Side-chain swaps in an antibody Fv against a bacterial toxin

The target is the toxin component of a bacterial toxin-antitoxin system: MKQKYFDWSEEKNNLLKKERNISFEEVLLAISEGHILDILSHPRKERYPGQKIFVIEIEEYAYLVPFIEDKEKIFLKTIIPSRKATKKYIVERRRS

The starting Fv (heavy chain HC and light chain LC, each numbered sequentially): VH: QITLKESGPTLVKPTQTLTLTCTVSGFDLEDYIMHWIRQPPGKALEWLGVIILLNLAKYNAAFMSRLTITKDNSKNQVVLTMNNMDPVDTATYYCARLAKGLIVYDYWGQGTLVTVSS VL: DIQMTQSPSSLSASVGDRVTITCKASQDISYRLAWYQQKPGKAPKLLIYDASNRATGVPDRFSGSGYGTDFTFTISSLQPEDIATYFCQQYKTFSRTFGQGTKLEIK

A model of the two together, with the target as the first chain:
């Protein structure tokens, strides 16, 4: 995918790989394949102004990926597996 | 009320640069992924590209050398720029919104005719 | 790119008839297939997504089926307002591709 930049903390990425068996590289692959289910505003706008959340599908499960975008880069903050988002965007979509 | 409206109609000469603006209302553009699609007269629709975030776009390989799509959330605008226009690029051009969670287009603009002729 | 081949290119039917349109993908797209209705001078309108799910507000007479490469769209009882061009679209990949369309007319 040719774009300006995705960026993240390598320390955070290593922690995610170890503790959750998921990585920012997998998020980038899902984005490049068009598996963005939604883009949400951060629920705590007063504390996190300008933060958005990707809802990403990986292997039939939904992940919340908070990010900040500026003119030069998209910084990915973390990857949160979400049972609620999986139910809403994947399970309920396919049963209807 | 959700609306998408392409600028135009537009007449351009071969080799000129086309610029189309899709103005949206009724939703927060920042939260949505937007596509451009065109339909040449009597032919199938062709996907041109997508703008996902300010700095994240993808293009149809057939057009990527001359196509740019940008997004200005504060103006509720998505802009398509296509260089080096040719008569075969004559078509109706549509902007379209990608539906949340469905990955299909739920709203389309009315379309704008672009004619490329000497 | 994934080619979408649609048939027939046009068809004429009477009010009340069952109408069937097919769409074939050049490679496996699972259920990632949508059907659109386009009336002259208007933008396309989504009817069916994920091969078989009706979009909100779409009448029950419209249905779809299929998986993999072969897909079918059906109007169970044709109404006068159904005069339009119908086309399929795959969304397995970002590079969306469309069937060439089926022009439907009332006899």
């Amino acid at each position: 995918m040719k774009q300006k930049y995705f960026d993240w903390s390598e320390e955070k990425n290593n922690l995610l790989k170890k503790e959750r068996n998921i990585s920012f590289e997998e998020v980038l692959l899902a984005i490049s394949e068009g598996h963005i289910l939604d883009i949400l505003s951060h629920p705590r706008k007063e504390r996190y102004p300008g933060q958005k959340i990707f809802v990403i599908e990986i292997e039939e499960y939904a992940y919340l990926v908070p990010f900040i975008e500026d003119k030069e880069k998209i910084f990915l903050k973390t990857i949160i597996p979400s049972r609620k988002a999986t139910k809403k965007y994947i399970v309920e979509r396919r049963r209807s | 009320q959700i609306t998408l409206k392409e600028s135009g109609p537009t007449l351009v000469k071969p080799t000129q640069t086309l610029t189309l603006t899709c103005t949206v209302s009724g939703f927060d553009l920042e939260d949505y992924i937007m596509h451009w699609i065109r339909q040449p007269p009597g032919k199938a629709l062709e996907w041109l590209g997508v703008i996902i975030l300010l700095n994240l776009a993808k293009y149809n390989a057939a057009f990527m050398s001359r196509l740019t799509i940008t997004k200005d959330n504060s103006k509720n605008q998505v802009v398509l720029t296509m260089n080096n226009m040719d008569p075969v690029d004559t078509a109706t051009y549509y902007c379209a919104r990608l539906a949340k969670g469905l990955i299909v287009y739920d709203y389309w603009g009315q379309g704008t005719l672009v004619t490329v002729s000497s | 790119d994934i080619q979408m081949t649609q048939s027939p290119s046009s068809l004429s039917a009477s009010v009340g008839d069952r109408v069937t349109i097919t769409c074939k993908a050049s490679q496996d797209i699972s259920y990632r297939l949508a059907w659109y209705q386009q009336k002259p001078g208007k933008a396309p309108k989504l009817l069916i997504y994920d091969a078989s799910n009706r979009a909100t507000g779409v009448p029950d007479r419209f249905s779809g089926s299929g998986y993999g490469t072969d897909f079918t769209f059906t109007i169970s009882s044709l109404q006068p307002e159904d005069i339009a061009t119908y086309f399929c679209q795959q969304y397995k990949t970002f590079s969306r591709t469309f069937g060439q369309g089926t022009k439907l007319e009332i006899k």

All structures and binding effects described here are computed, not measured.

The first variant swaps HC isoleucine 103 to leucine. The isoleucine only grazes target Gly34, Leu37 and Arg93. This variant is predicted to bind much like the start, which remains the working design. The leucine rests against target Leu37, but reshaping this hydrophobic side chain seems to add little.

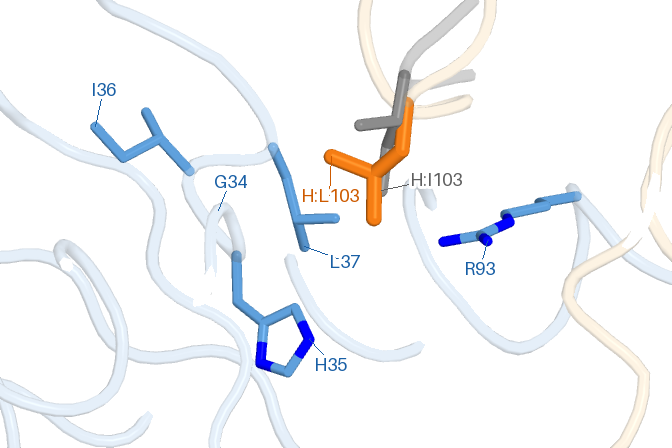
HC isoleucine 103 (gray, old) to leucine (orange, new), with target Gly34, Leu37 and Arg93 (blue). The close-ups each come from a single predicted structure, whose polar contacts are dashed; some don't hold up in repeat predictions, and the text doesn't count them.

HC aspartate 31, in marginal contact with target Ile39 and Ser41, is changed to phenylalanine. Here the swap raises predicted binding greatly, and it enters the working design. The ring packs against target Ile39, Leu40, Ser41 and Lys52, while HC Asn55 loses a hydrogen bond to the backbone of target Asp70. An aromatic ring probably covers the nonpolar parts of these strand residues better than a small carboxylate that is costly to bury.

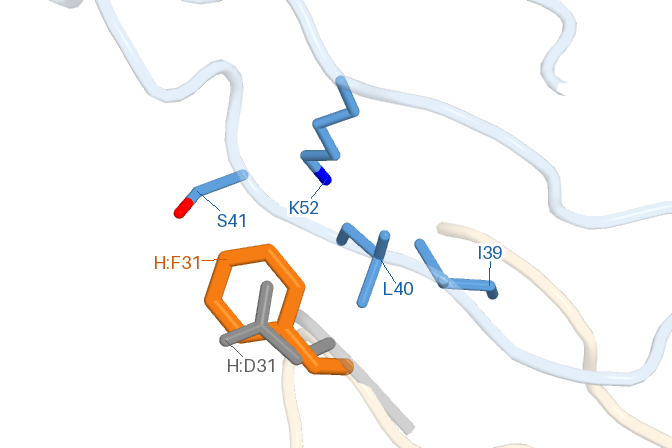
HC aspartate 31 to phenylalanine, with target Ile39, Leu40, Ser41 and Lys52.

The next variant pairs HC tyrosine 59 to phenylalanine with LC serine 52 to aspartate. The tyrosine brushes target Gln3, and the serine has no lasting contact. With both applied, predicted binding is reduced, and neither is kept. Neither new residue engages the target consistently, so the contacts do not explain the loss.

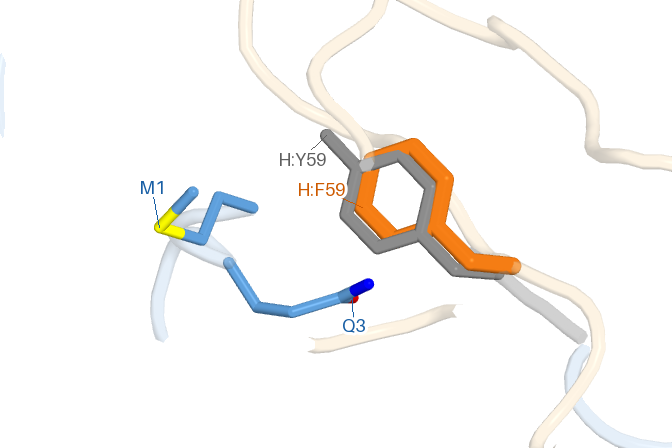
HC tyrosine 59 to phenylalanine, with target Met1 and Gln3.

HC phenylalanine 31 to methionine is combined with HC isoleucine 33 to histidine. The phenylalanine covers target Ile39 through Ser41 and Lys52, and the isoleucine lies on target Ile36 and Ile39. The variant is predicted to bind far more loosely and is set aside. Its pose is too uncertain to assign contacts. Removing a ring and adding a polar group over the same hydrophobic patch may be responsible, though the swaps cannot be separated.

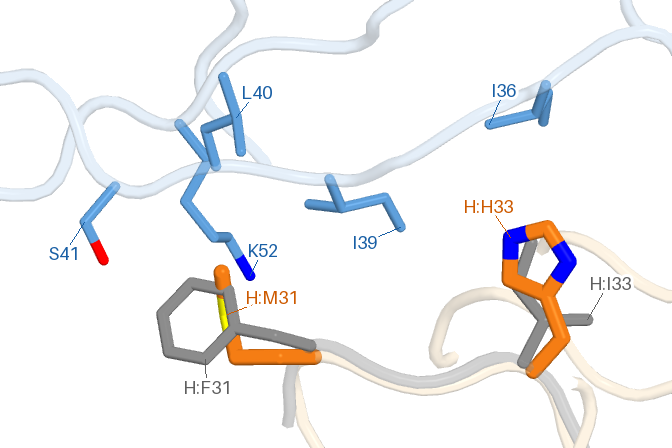
HC phenylalanine 31 to methionine and isoleucine 33 to histidine, with target Ile36, Ile39 and Lys52.

HC isoleucine 52, which meets target Ile36, becomes leucine, and HC isoleucine 103, now against target Leu37, becomes valine. Here the pair lowers computed binding sharply and is dropped. HC Leu52 still reaches target Ile36, but HC Val103 only skims target Gly34, Ile36 and Arg93. Valine may be too short to reach Leu37 on the target, and altered branching at HC 52 may also contribute.

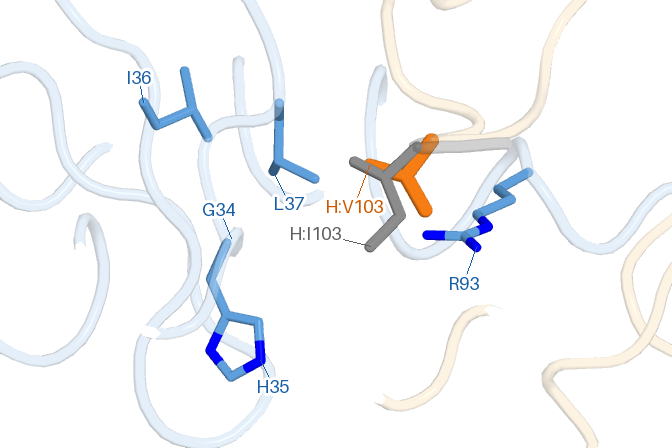
HC isoleucine 103 to valine, with target Gly34, Ile36, Leu37 and Arg93.

HC leucine 54 to proline comes with HC lysine 58 to phenylalanine. The leucine's backbone hydrogen-bonds to target Lys4, and the lysine lightly touches target Ser32. With these swaps applied, modelled binding is enhanced, and both join the working design. HC Pro54 keeps the backbone bond, and HC Phe58 lies against target Ile31 and Ser32. The gain could come from covering this helix, stiffening the binder loop, or both.

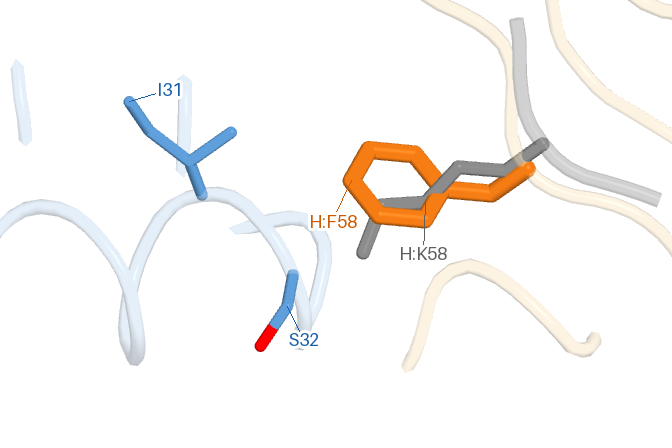
HC lysine 58 to phenylalanine, with target Ile31 and Ser32.

HC alanine 57, whose backbone bonds to target Gln3, becomes proline, while HC phenylalanine 58, on target Ile31 and Ser32, returns to lysine. This variant is expected to bind far more loosely, so the working design stands. The proline has no stable contact, and the lysine scarcely reaches target Ser32. Besides the lost packing, proline lacks an amide hydrogen and may distort the backbone here.

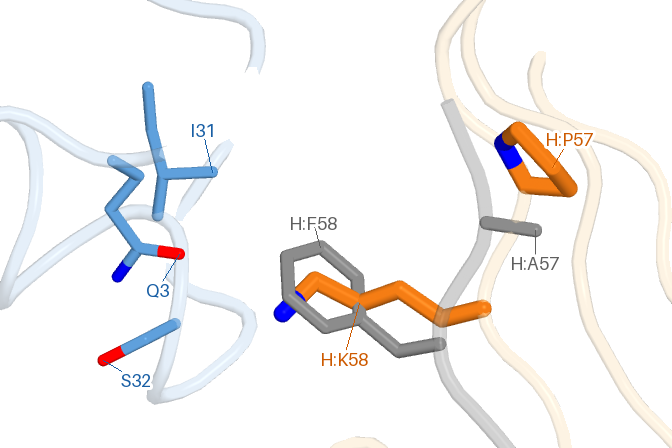
HC alanine 57 to proline and phenylalanine 58 to lysine, with target Gln3, Ile31 and Ser32.

HC leucine 53 to isoleucine accompanies HC isoleucine 103 to leucine. The first position sits on target Phe54, Phe67 and Ile74, the second on target Leu37. Here the swaps keep predicted binding steady and are not retained. HC Ile53 loses only target Phe54, HC Leu103 preserves its contact, and HC Asn55 gains a bond to the backbone of target Lys2. Both sites appear to accept either isomer.

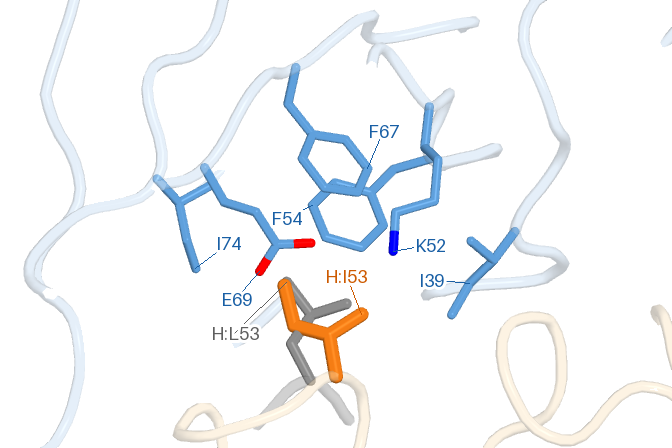
HC leucine 53 to isoleucine, with target Phe54, Phe67 and Ile74.

HC isoleucine 52 to methionine is paired with LC asparagine 53 to leucine. The isoleucine contacts target Ile36, and the asparagine hydrogen-bonds to target Ser96 and the Arg93 backbone. With the pair applied, computed binding is reduced, and it is discarded. HC Met52 stays on target Ile36, while target Arg94 gains packing from LC Leu53 and a salt bridge from LC Asp50. The lost hydrogen bonds may matter, but both variants replacing HC Ile52 fare worse, hinting that its shape is preferred.

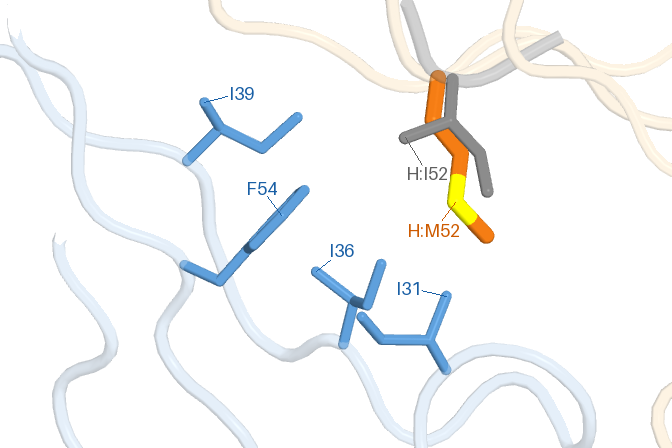
HC isoleucine 52 to methionine, with target Ile31, Ile36, Ile39 and Phe54.

LC tyrosine 91, which grazes target Arg93, becomes lysine, and LC serine 95, without a regular contact, becomes proline. The variant is predicted to bind more tightly and becomes the working design. The lysine merely brushes target His35, and the proline holds no contact. However, LC Arg96 now bonds to the backbone of target Glu33 and Gly34, and HC Asn55 meets target Ile74. The benefit is probably indirect, perhaps through a repositioned LC loop.

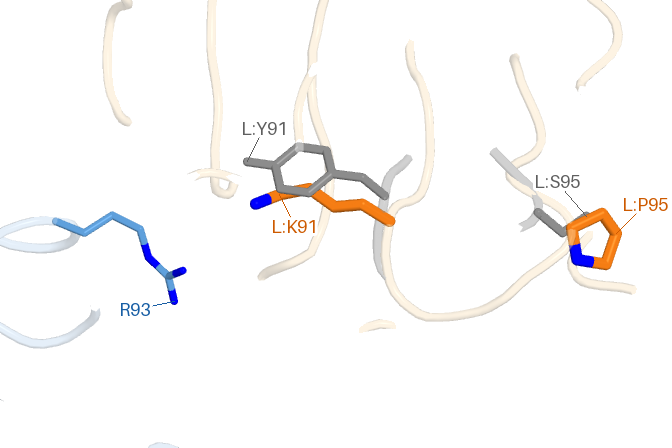
LC tyrosine 91 to lysine and serine 95 to proline, with target Arg93.

HC isoleucine 33, on target Ile36 and Ile39, and HC phenylalanine 58, on target Ile31 and Ser32, both become glutamine. Here modelled binding holds steady, and the swaps are left out. HC Gln33 packs against target Ile36 and bonds to its backbone, whereas HC Gln58 makes only glancing contacts. LC Tyr31 loses a bond to target Arg94, and LC Phe94 leaves target Ser32. The new backbone bond may offset these losses.

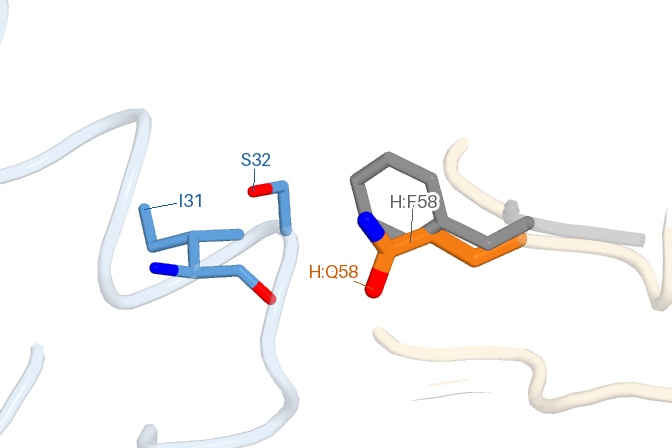
HC phenylalanine 58 to glutamine, with target Ile31 and Ser32.

HC glycine 101 to glutamine is combined with LC asparagine 53 to aspartate. The glycine's backbone bonds to target Leu37 and Arg93, and the asparagine bonds to target Ser96. With both applied, predicted binding is maintained, and the working design is unchanged. HC Gln101 keeps those backbone bonds, adds one to the backbone of target Lys88, and lies along target Tyr89 and Arg93. LC Asp53 hardly contacts the target, so gains and losses may cancel.

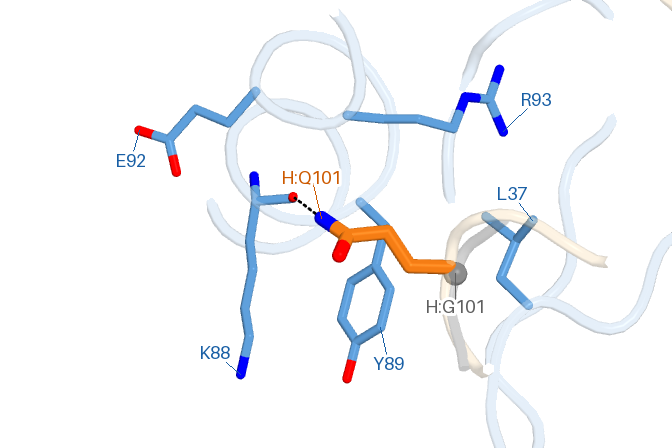
HC glycine 101 to glutamine, with target Leu37, Lys88, Tyr89 and Arg93.

LC tyrosine 31 to glutamate comes with LC arginine 96 to threonine. The tyrosine bonds to target Glu57 and Arg94 and rests on the latter, while the arginine bonds to the backbone of target Glu33 and Gly34. This variant is expected to bind more loosely and is rejected. LC Glu31 forms a salt bridge with target Arg94, but LC Thr96 has no stable contact, and HC Asn55 and LC Phe94 lose contacts too. Threonine is probably too short to replace arginine's bonds, although either swap could cause the decline.

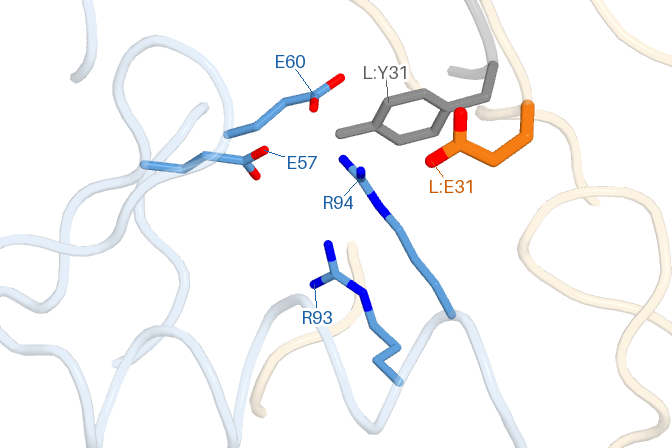
LC tyrosine 31 to glutamate, with target Glu57, Glu60, Arg93 and Arg94.

LC phenylalanine 94, lying across target Ser32, Glu33 and Gly34, is swapped to glutamine. Here computed binding stays level, and the phenylalanine is kept. The glutamine bonds to the backbone of target Ser32 and still covers the other two residues, while contacts elsewhere come and go. This fairly polar surface seems to suit an amide as well as a ring.

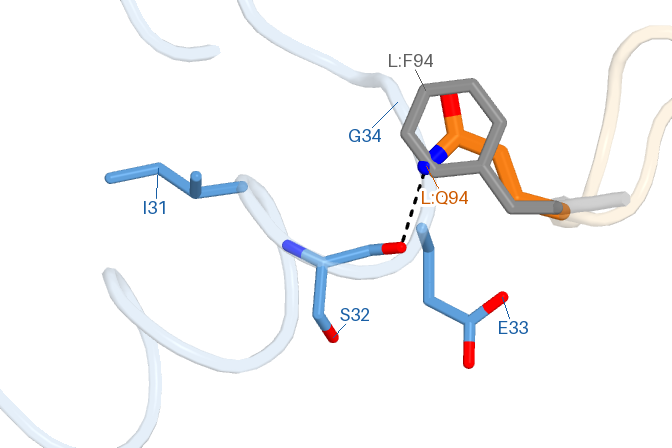
LC phenylalanine 94 to glutamine, with target Ser32, Glu33 and Gly34.

LC tyrosine 31, the partner of target Glu57 and Arg94, becomes arginine. With this swap applied, predicted binding is maintained, and the tyrosine stays. The arginine forms a salt bridge with target Glu60 and packs against target Arg94. Repulsion from nearby target Arg93 and Arg94 plausibly offsets the attraction.

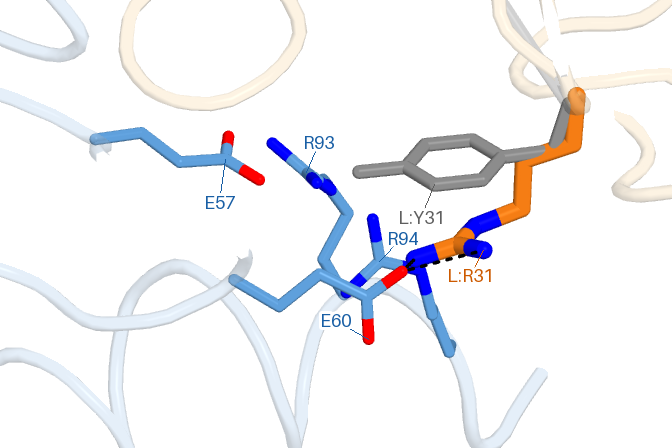
LC tyrosine 31 to arginine, with target Glu57, Glu60, Arg93 and Arg94.

LC lysine 92, whose backbone bonds to target His35, becomes glutamine. The variant is predicted to bind about like the working design and is not adopted. The bond persists, presumably because it does not depend on the side chain.

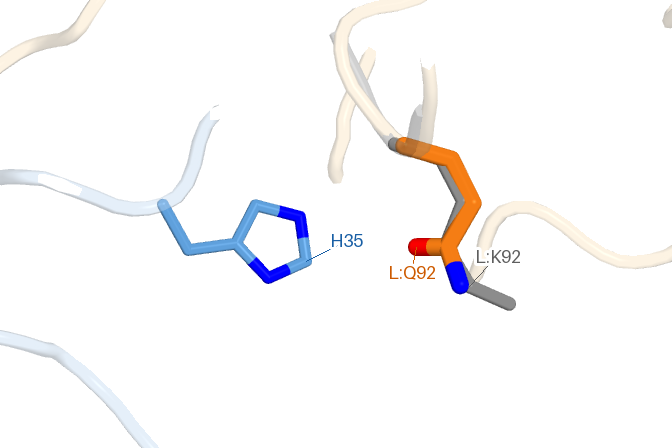
LC lysine 92 to glutamine, with target His35.

LC arginine 32 to valine is paired with LC asparagine 53 to tyrosine. The arginine rests on target His35 and forms a salt bridge with target Glu57, and the asparagine bonds to target Ser96. Here the swaps keep modelled binding steady and are not carried forward. LC Val32 loses contact, LC Tyr53 lies against target Arg94, and LC Tyr31 picks up target Glu60. These additions may compensate for the lost salt bridge.

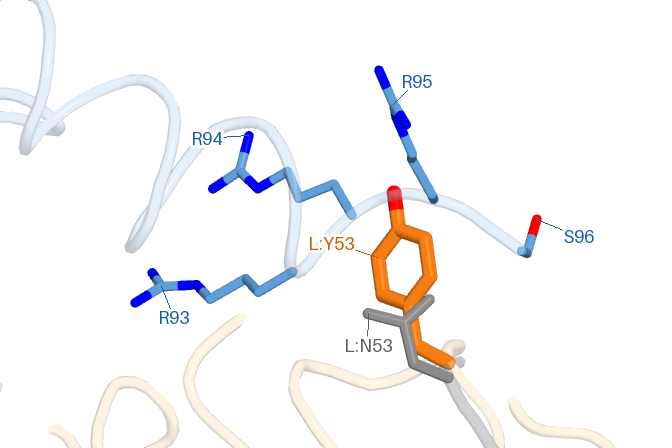
LC asparagine 53 to tyrosine, with target Arg93, Arg94, Arg95 and Ser96.

The best design carries HC Phe31, Pro54 and Phe58 with LC Lys91 and Pro95. Its interface is modelled confidently, and it is predicted to bind far better than the start: VH: QITLKESGPTLVKPTQTLTLTCTVSGFDLEFYIMHWIRQPPGKALEWLGVIILPNLAFYNAAFMSRLTITKDNSKNQVVLTMNNMDPVDTATYYCARLAKGLIVYDYWGQGTLVTVSS VL: DIQMTQSPSSLSASVGDRVTITCKASQDISYRLAWYQQKPGKAPKLLIYDASNRATGVPDRFSGSGYGTDFTFTISSLQPEDIATYFCQQKKTFPRTFGQGTKLEIK

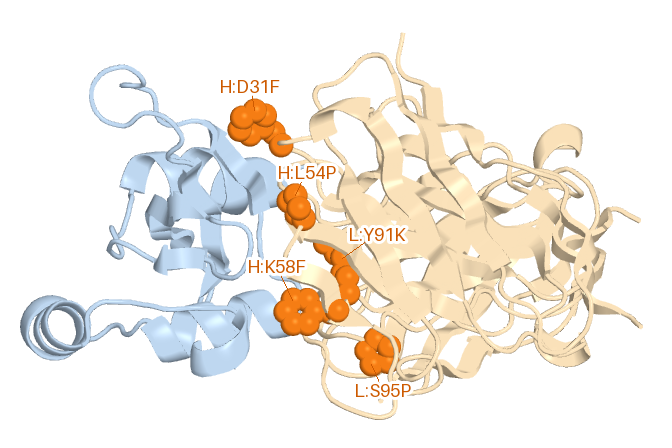
The final complex, with the target pale blue, the binder pale orange and side chains differing from the start as orange spheres.

The predictions favor hydrophobic cover for the target's strands, most clearly phenylalanine at HC 31 over target Ile39 through Ser41 and Lys52. They also support isoleucine at HC 52 against target Ile36, and leucine or isoleucine at HC 53 and 103. Phenylalanine at HC 58, alongside HC Pro54, suits the helix at target Ile31 but appears replaceable.

The favored polar contacts include LC Arg96 reaching the target backbone, seemingly helped by LC Lys91 and Pro95 together, and the backbone bonds of HC 101. Salt bridges from HC Lys100 to target Asp38 and from LC Asp50 to target Arg93 are present but untested. LC 31, 32, 53, 92 and 94 each tolerate some change. The predictions disfavor methionine at HC 31 with histidine at HC 33, leucine at HC 52 with valine at HC 103, proline at HC 57 with lysine at HC 58, and, less strongly, glutamate at LC 31 with threonine at LC 96.